# Minibinder designs against an Hpt domain-containing protein

The target was an Hpt domain-containing protein from Gammaproteobacteria.

Target sequence: MSVIDQEHAISLLGGHEVIYKKILQKFIDSVDAGSYSFTANDVNGDFDAVARIIHSVKGVSENVGAMKVKELAVVLDQQAKDHLTNDIISGIDGYNAAMAEACNEIRQILSL

Starting minibinder sequence: MLKEKVEEVIKKIKDPEEALYEVAVLLAEALGNESPEEFDYVMDAMNRLRKRIKEEEEEEEKQ

Predicted structure:
């Protein structure tokens, strides 16, 4: 399974590859700005901010086709709703790894 | 302005697949000028439309 389900994401946009790649570029820019990053200290100190980040990632990952990131974000989002701080913290390394894989493939798609 | 245009599309276009495409076009026209809040709103709106598409497909399969 590809890290990025590009064909599926483009099909939902009516086959418009240019629009999809613009969304991918926005995603990369947001990652580079640190918009989707959080730490264990953030979970313990600013939980609502972490919950908002997780929700945003769940939304954007589906639109870019980052299916592994989406799967993890769905789990993290439920853990945030249930206030399972230790479970969220335990998942940070897996989340960071999945995000890095998605970004690497997206950069290749965009020829960066 | 982007939020208002997106809400108008969702309100007027009943076919969620068609609405999803039009929302994506609105986003593409706005990219570079939208706020982070507007971008998150549009991502959420596209996901809601995608959920409706999936629900309609599942209902058709049961029929």

All structures and outcomes described here were computed, and none was tested by experiment.

## Binder helix 3 and the surface around target Val60

The first design combined Phe39→Gln, Met43→Ser, Met46→Gln and Arg50→Met in the binder's third helix, and predicted binding was reduced relative to the starting design. Originally, Phe39 lay against target Lys26 and Val60, Met43 against Val60 and Asn63, and Met46 against Asn63, while Arg50 touched Leu12 and hydrogen-bonded to Asn63. The variant could not be placed reliably on the target. Losing so much nonpolar surface along with the arginine's hydrogen bond was a plausible cause, but no single mutation could be blamed.

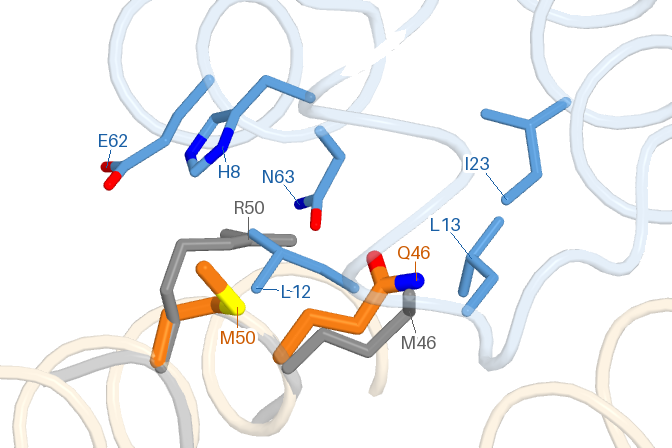
Arg50→Met and Met46→Gln near target Leu12 and Asn63, laid onto the earlier pose, with old side chains in gray, new ones in orange and target residues in blue. Each close-up shows one of several predicted models, with close polar atoms joined by dashes; the description keeps to bonds found in a majority of the models.

Met43→Glu alone was predicted to be deleterious. The methionine had covered target Val60 and Asn63, with a backbone hydrogen bond to the latter, and glutamate left the binder's position uncertain. A carboxylate is costly to remove from water, which probably made it a poor neighbor for valine.

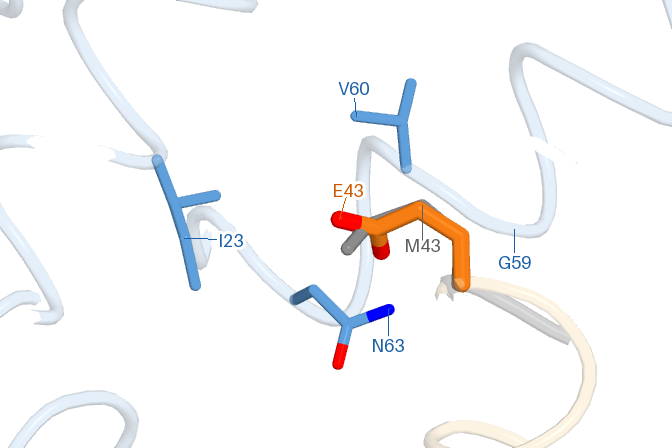
Met43→Glu, laid onto the earlier pose, with target Gly59, Val60 and Asn63.

With Met46→Tyr, computed binding went down sharply. The methionine had rested against target Asn63, and no dependable complex emerged with tyrosine. The rigid ring may have been hard to fit where a flexible chain had been.

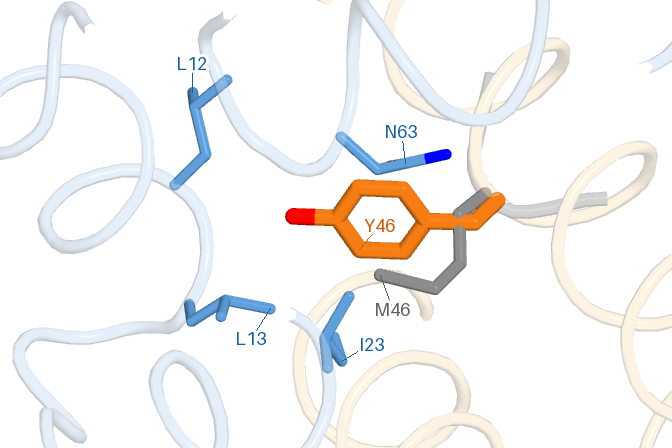
Met46→Tyr, laid onto the earlier pose, with target Leu12, Leu13, Ile23 and Asn63.

Phe39→Val was computed to be strongly favorable. Where phenylalanine had pressed against target Lys26 and Val60, valine only grazed Val60, and the binder shifted. Binder Val25 now reached target Ile19, Leu27 reached Asn63, and Gly32 made a backbone hydrogen bond to Ser30. In exchange, binder Leu20 left target Leu12, Leu31 left Lys22, and the Glu34 salt bridge to Lys26 broke. Since valine contributed little contact itself, the likely explanation was that removing the ring let the helices settle differently. This became the working design, replacing the starting sequence.

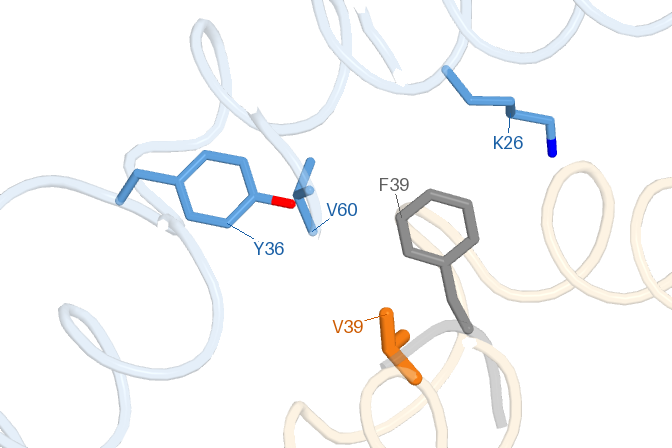
Phe39→Val with target Lys26, Tyr36 and Val60.

On that background, Met43→His reduced predicted binding. Methionine now lay over target Gly59 and Val60; histidine kept Gly59 and hydrogen-bonded to Asn63, but lost Val60. Binder Pro36 gained contact with target Arg52 and His55, and Glu29 made a backbone hydrogen bond to Lys26, while the Leu27 contact with Asn63 and the hydrogen bonds from Gly32 to Ser30 and Asp40 to Ser56 disappeared. The new polar contacts apparently did not make up for these losses.

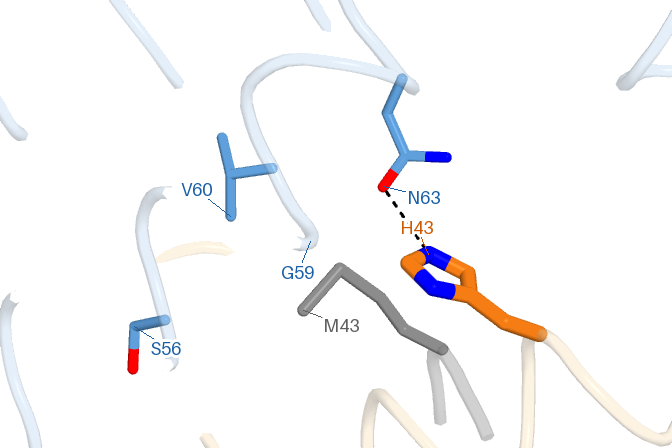
Met43→His with target Ser56, Gly59, Val60 and Asn63.

## Binder helix 2 and the polar contacts of helix 3

Val25→Tyr together with Arg50→Gln was predicted to be strongly deleterious. Binder Val25 had touched target Ile19, and Arg50 had lain along Leu12, hydrogen-bonding to its backbone and to Asn63. The variant had no well-defined binding mode. Glutamine may have been too short to bridge those partners, or tyrosine too large beside Ile19.

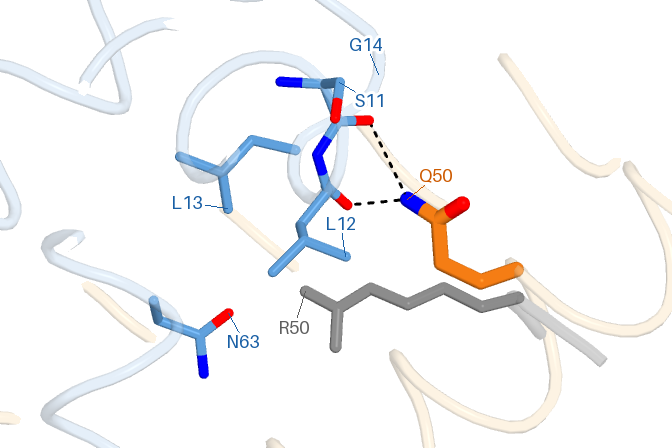
Arg50→Gln with target Leu12, Leu13 and Asn63.

Computed binding also fell steeply with Ala28→Ile and Glu37→Asp. Alanine had only brushed target Lys22, Ile23 and Lys26, whereas isoleucine made firmer contact with Ile19, Lys22 and Lys26. The shorter aspartate lost the salt bridge that Glu37 had formed with target Arg52. The binder moved, Asp40 traded its hydrogen bond to target Ser56 for one to His55, and Gly32 released Ser30. More contact at position 28 thus did not ensure a better design, although either mutation could have caused the decline.

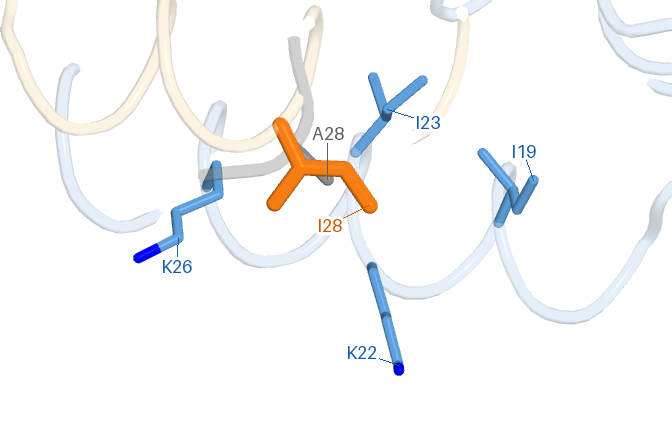
Ala28→Ile with target Ile19, Lys22, Ile23 and Lys26.

A design carrying Ala24→Trp, Leu27→Asn, Val39→Phe and Asp40→Gln was computed to be highly unfavorable. Binder Ala24 had sat against target Ile19, Leu27 against Ile23 and Asn63, and Val39 lightly against Val60, while Asp40 hydrogen-bonded to Ser56. No trustworthy placement remained. Restoring Phe39 reversed the earlier beneficial mutation, but a bulky tryptophan beside Ile19, a polar amide beside Ile23 or the altered partner for Ser56 could also have mattered.

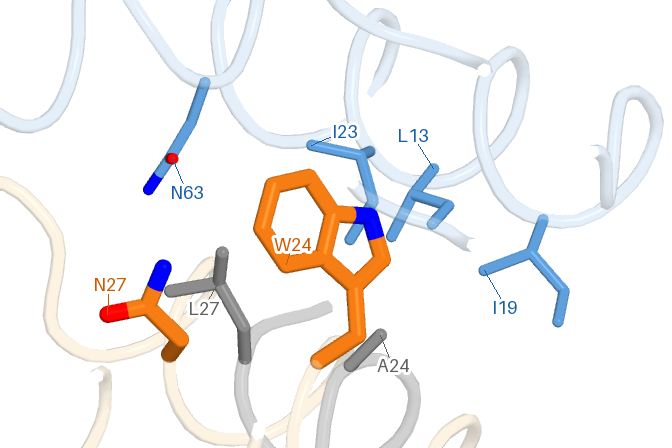
Ala24→Trp and Leu27→Asn with target Leu13, Ile19, Ile23 and Asn63.

Arg50→His, made alone, greatly reduced predicted binding. Histidine preserved both the contact with target Leu12 and the hydrogen bond to its backbone, but not the hydrogen bond to Asn63. Binder Asp40 gained contact with target His55, while Gly32 lost its bond to Ser30, Glu37 its salt bridge to Arg52, and Met43 its contact with Val60. This suggested that arginine's length and multiple donor groups, engaging Leu12 and Asn63 at once, helped hold the whole helix in place.

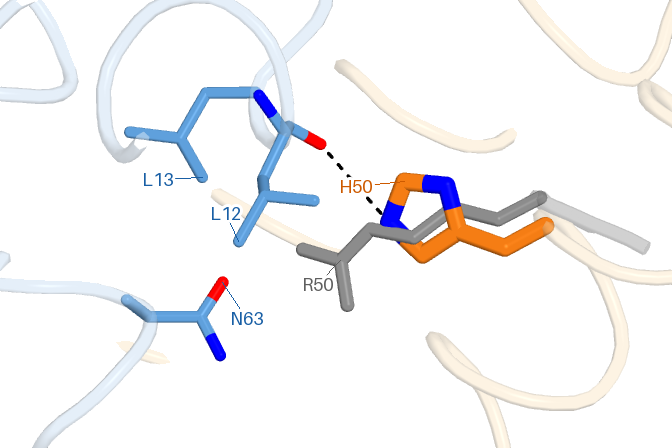
Arg50→His with target Leu12, Leu13 and Asn63.

Pairing Ala28→Leu with Arg50→Tyr sent computed binding far down. The prediction gave no clear arrangement to replace the light contacts of binder Ala28 with target Lys22, Ile23 and Lys26, or the Arg50 bridge between Leu12 and Asn63. Given the histidine result, losing arginine may have been enough, so the effect of leucine remained unknown.

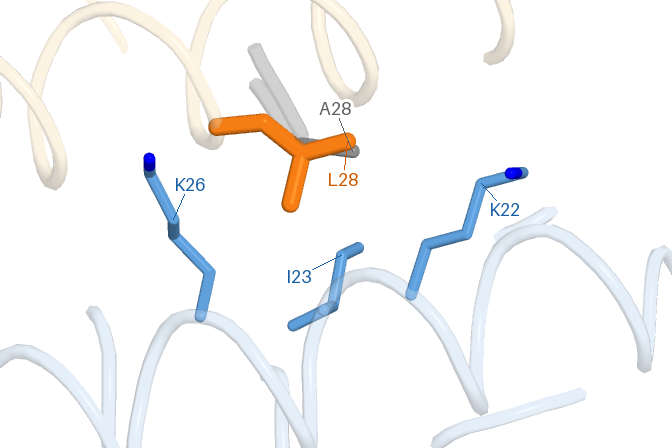
Ala28→Leu with target Lys22, Ile23 and Lys26.

The combination of Leu31→Ile, Asn33→Asp, Asp40→Ala and Arg50→Glu was predicted to be severely deleterious. Binder Leu31 had nestled among target Ile23, Lys26 and Val60, and Asn33 had skimmed Lys26. The variant could not be positioned with confidence. Alanine lacked the side chain that bonded to target Ser56, and glutamate could not donate arginine's hydrogen bonds, making these likely contributors. The working design still carried only Phe39→Val.

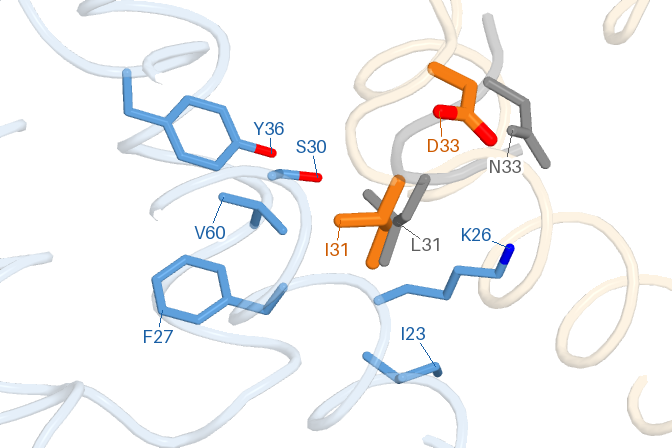
Leu31→Ile and Asn33→Asp with target Ile23, Lys26, Ser30 and Val60.

## From target His16 to Ser56, and binder helix 1

With Tyr21→Pro and Pro36→Met, predicted binding was greatly improved. Proline kept the contact that binder Tyr21 had made with target His16. Binder Pro36 had scarcely reached target Ser56, but methionine extended across Tyr36, Arg52, Ile53 and Ser56. Binder Ala28 also settled against target Lys22 and Ile23, and Leu31 took over from Gly32 in making a backbone hydrogen bond to Ser30. The Glu37 salt bridge to target Arg52 was lost, and Asp40 sat less closely against Ser56. A long, flexible nonpolar chain filling this patch was the most evident explanation, though neither mutation was tried alone. Both entered the working design.

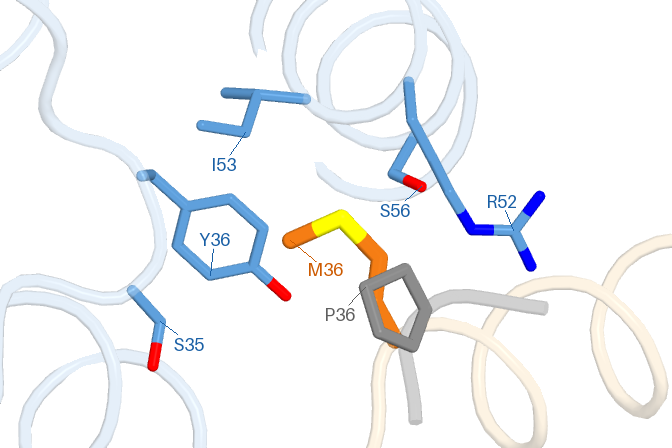
Pro36→Met with target Tyr36, Arg52, Ile53 and Ser56.

Met43→His, applied to this new background, was computed to be strongly unfavorable. Histidine again kept target Gly59 and lost Val60, this time without a hydrogen bond to Asn63. Binder Leu31 picked up contact with Val60, but Met36 lost target Arg52. Together with the serine and glutamate variants, this suggested that position 43 needed a nonpolar chain able to cover Val60.

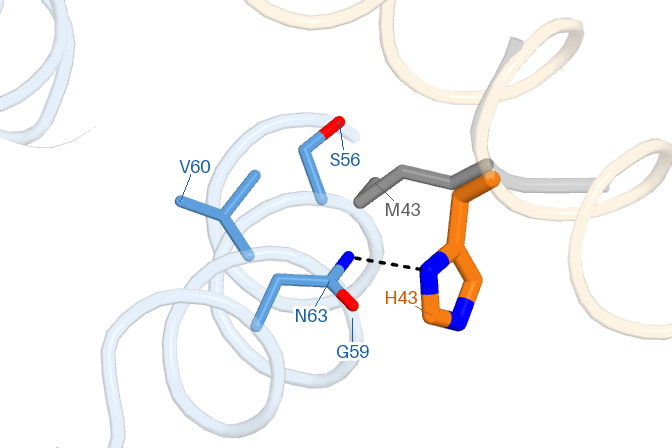
Met43→His with target Ser56, Gly59, Val60 and Asn63.

Lys11→Arg was predicted to be neutral. Neither residue at this position in the binder's first helix made a persistent contact with the target, and the exchange preserved the charge. The working design kept lysine.

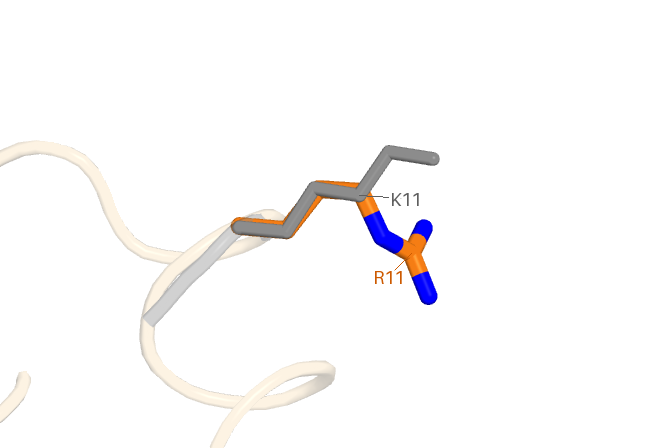
Lys11→Arg, with no target residue near enough to be drawn.

## Binder helix 2 and the surface around target Ile23

For Leu27→Phe, Ala28→Val, Leu31→Met and Glu34→Gln together, computed binding went up. Binder Phe27 kept leucine's contacts with target Ile23 and Asn63, and Val28 added Lys26 to alanine's contacts with Lys22 and Ile23. Binder Met31 stayed against target Lys26 and reached target Phe27, giving up the backbone hydrogen bond to Ser30. Binder Gln34 remained peripheral, just touching target Asp29 and Ala33, while Ala24 gained contact with Ile19. Fuller nonpolar coverage of this target helix, including the hydrocarbon stems of its lysines, probably helped, though the credit could not be divided. All four mutations were carried into the working design.

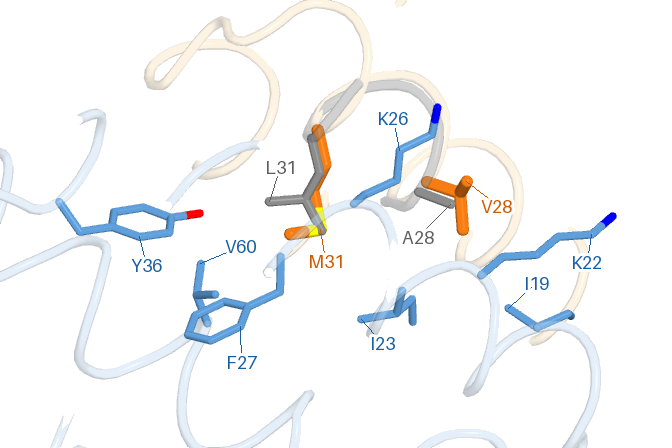
Leu31→Met and Ala28→Val with target Lys22, Ile23, Lys26 and Phe27.

Ala24→Asp with Gly32→Arg reduced predicted binding by a wide margin. Binder Ala24 had been against target Ile19 and Gly32 at the edge of Lys26, and the variant yielded no reliable complex. Placing a carboxylate beside isoleucine and a positive charge beside lysine were both plausible penalties.

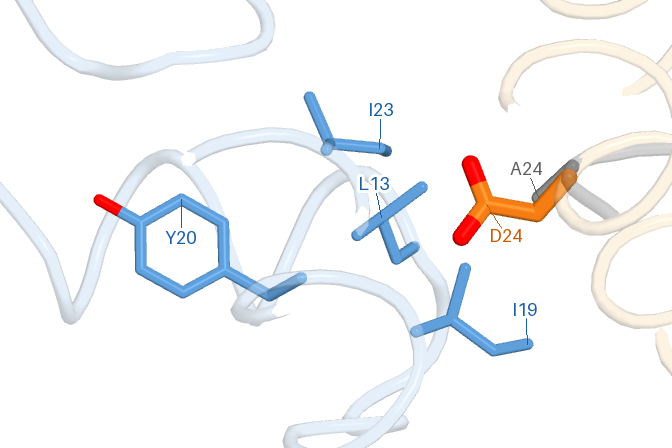
Ala24→Asp, laid onto the earlier pose, with target Leu13, Ile19, Tyr20 and Ile23.

Leu20→Ile, Phe27→Asp, Met31→Phe and Gly32→Asn were jointly computed to be very unfavorable, and the binder's placement was again unresolved. Binder Leu20 had touched target Leu13, and Gly32 had bordered Lys26. Binder Phe27 had covered target Ile23 and Asn63, while Met31 met Lys26 and target Phe27. Aspartate against Ile23 was the most obvious chemical mismatch, echoing the earlier design with asparagine there, but neither mutation was isolated.

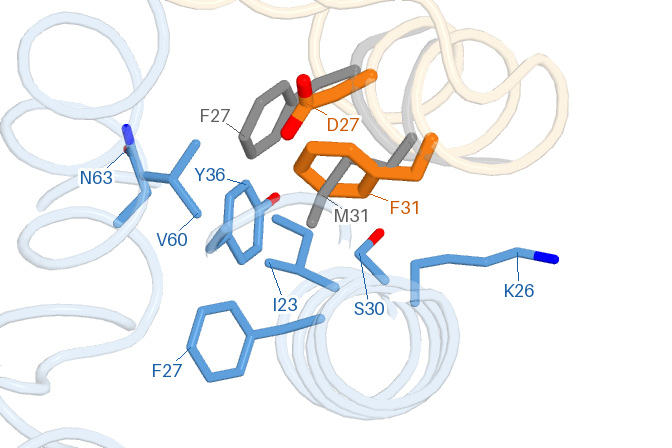
Met31→Phe and Phe27→Asp, laid onto the earlier pose, with target Ile23, Lys26, Phe27 and Asn63.

## The interface as a whole

The best design carried Tyr21→Pro, Leu27→Phe, Ala28→Val, Leu31→Met, Glu34→Gln, Pro36→Met and Phe39→Val. Its predicted binding was greatly improved over the start, and its interface was modelled with confidence.

Final minibinder sequence: MLKEKVEEVIKKIKDPEEALPEVAVLFVEAMGNQSMEEVDYVMDAMNRLRKRIKEEEEEEEKQ

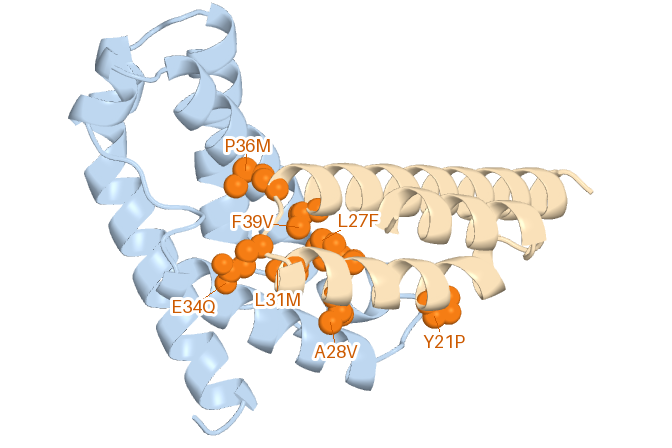
The whole final complex, with the target in pale blue, the binder in pale orange and side chains that differ from the start as orange spheres.

The predictions favored a nonpolar face on binder helix 2: Leu20 against target Leu13, Pro21 against His16, Ala24 and Val25 against Ile19, Phe27 against Ile23 and Asn63, Val28 against Lys22, Ile23 and Lys26, and Met31 against Lys26 and target Phe27. On helix 3, they favored a long nonpolar side chain at 36 beside target Arg52, Ile53 and Ser56, valine rather than phenylalanine at 39, and methionine at 43 over Gly59 and Val60. Hydrogen bonds completed the interface, from binder Asp40 to target Ser56 and from Arg50 to Asn63 and the Leu12 backbone. The salt bridges to target Lys26 and Arg52 appeared dispensable, since each was lost in a design with better predicted binding.

Single mutations argued against glutamate or histidine at binder position 43, tyrosine at 46, phenylalanine at 39 and histidine at 50, where every design lacking arginine fared worse. With less certainty, because they came in combinations, the predictions also disfavored bulky or charged residues at 24, polar residues at 27, and replacement of Asp40.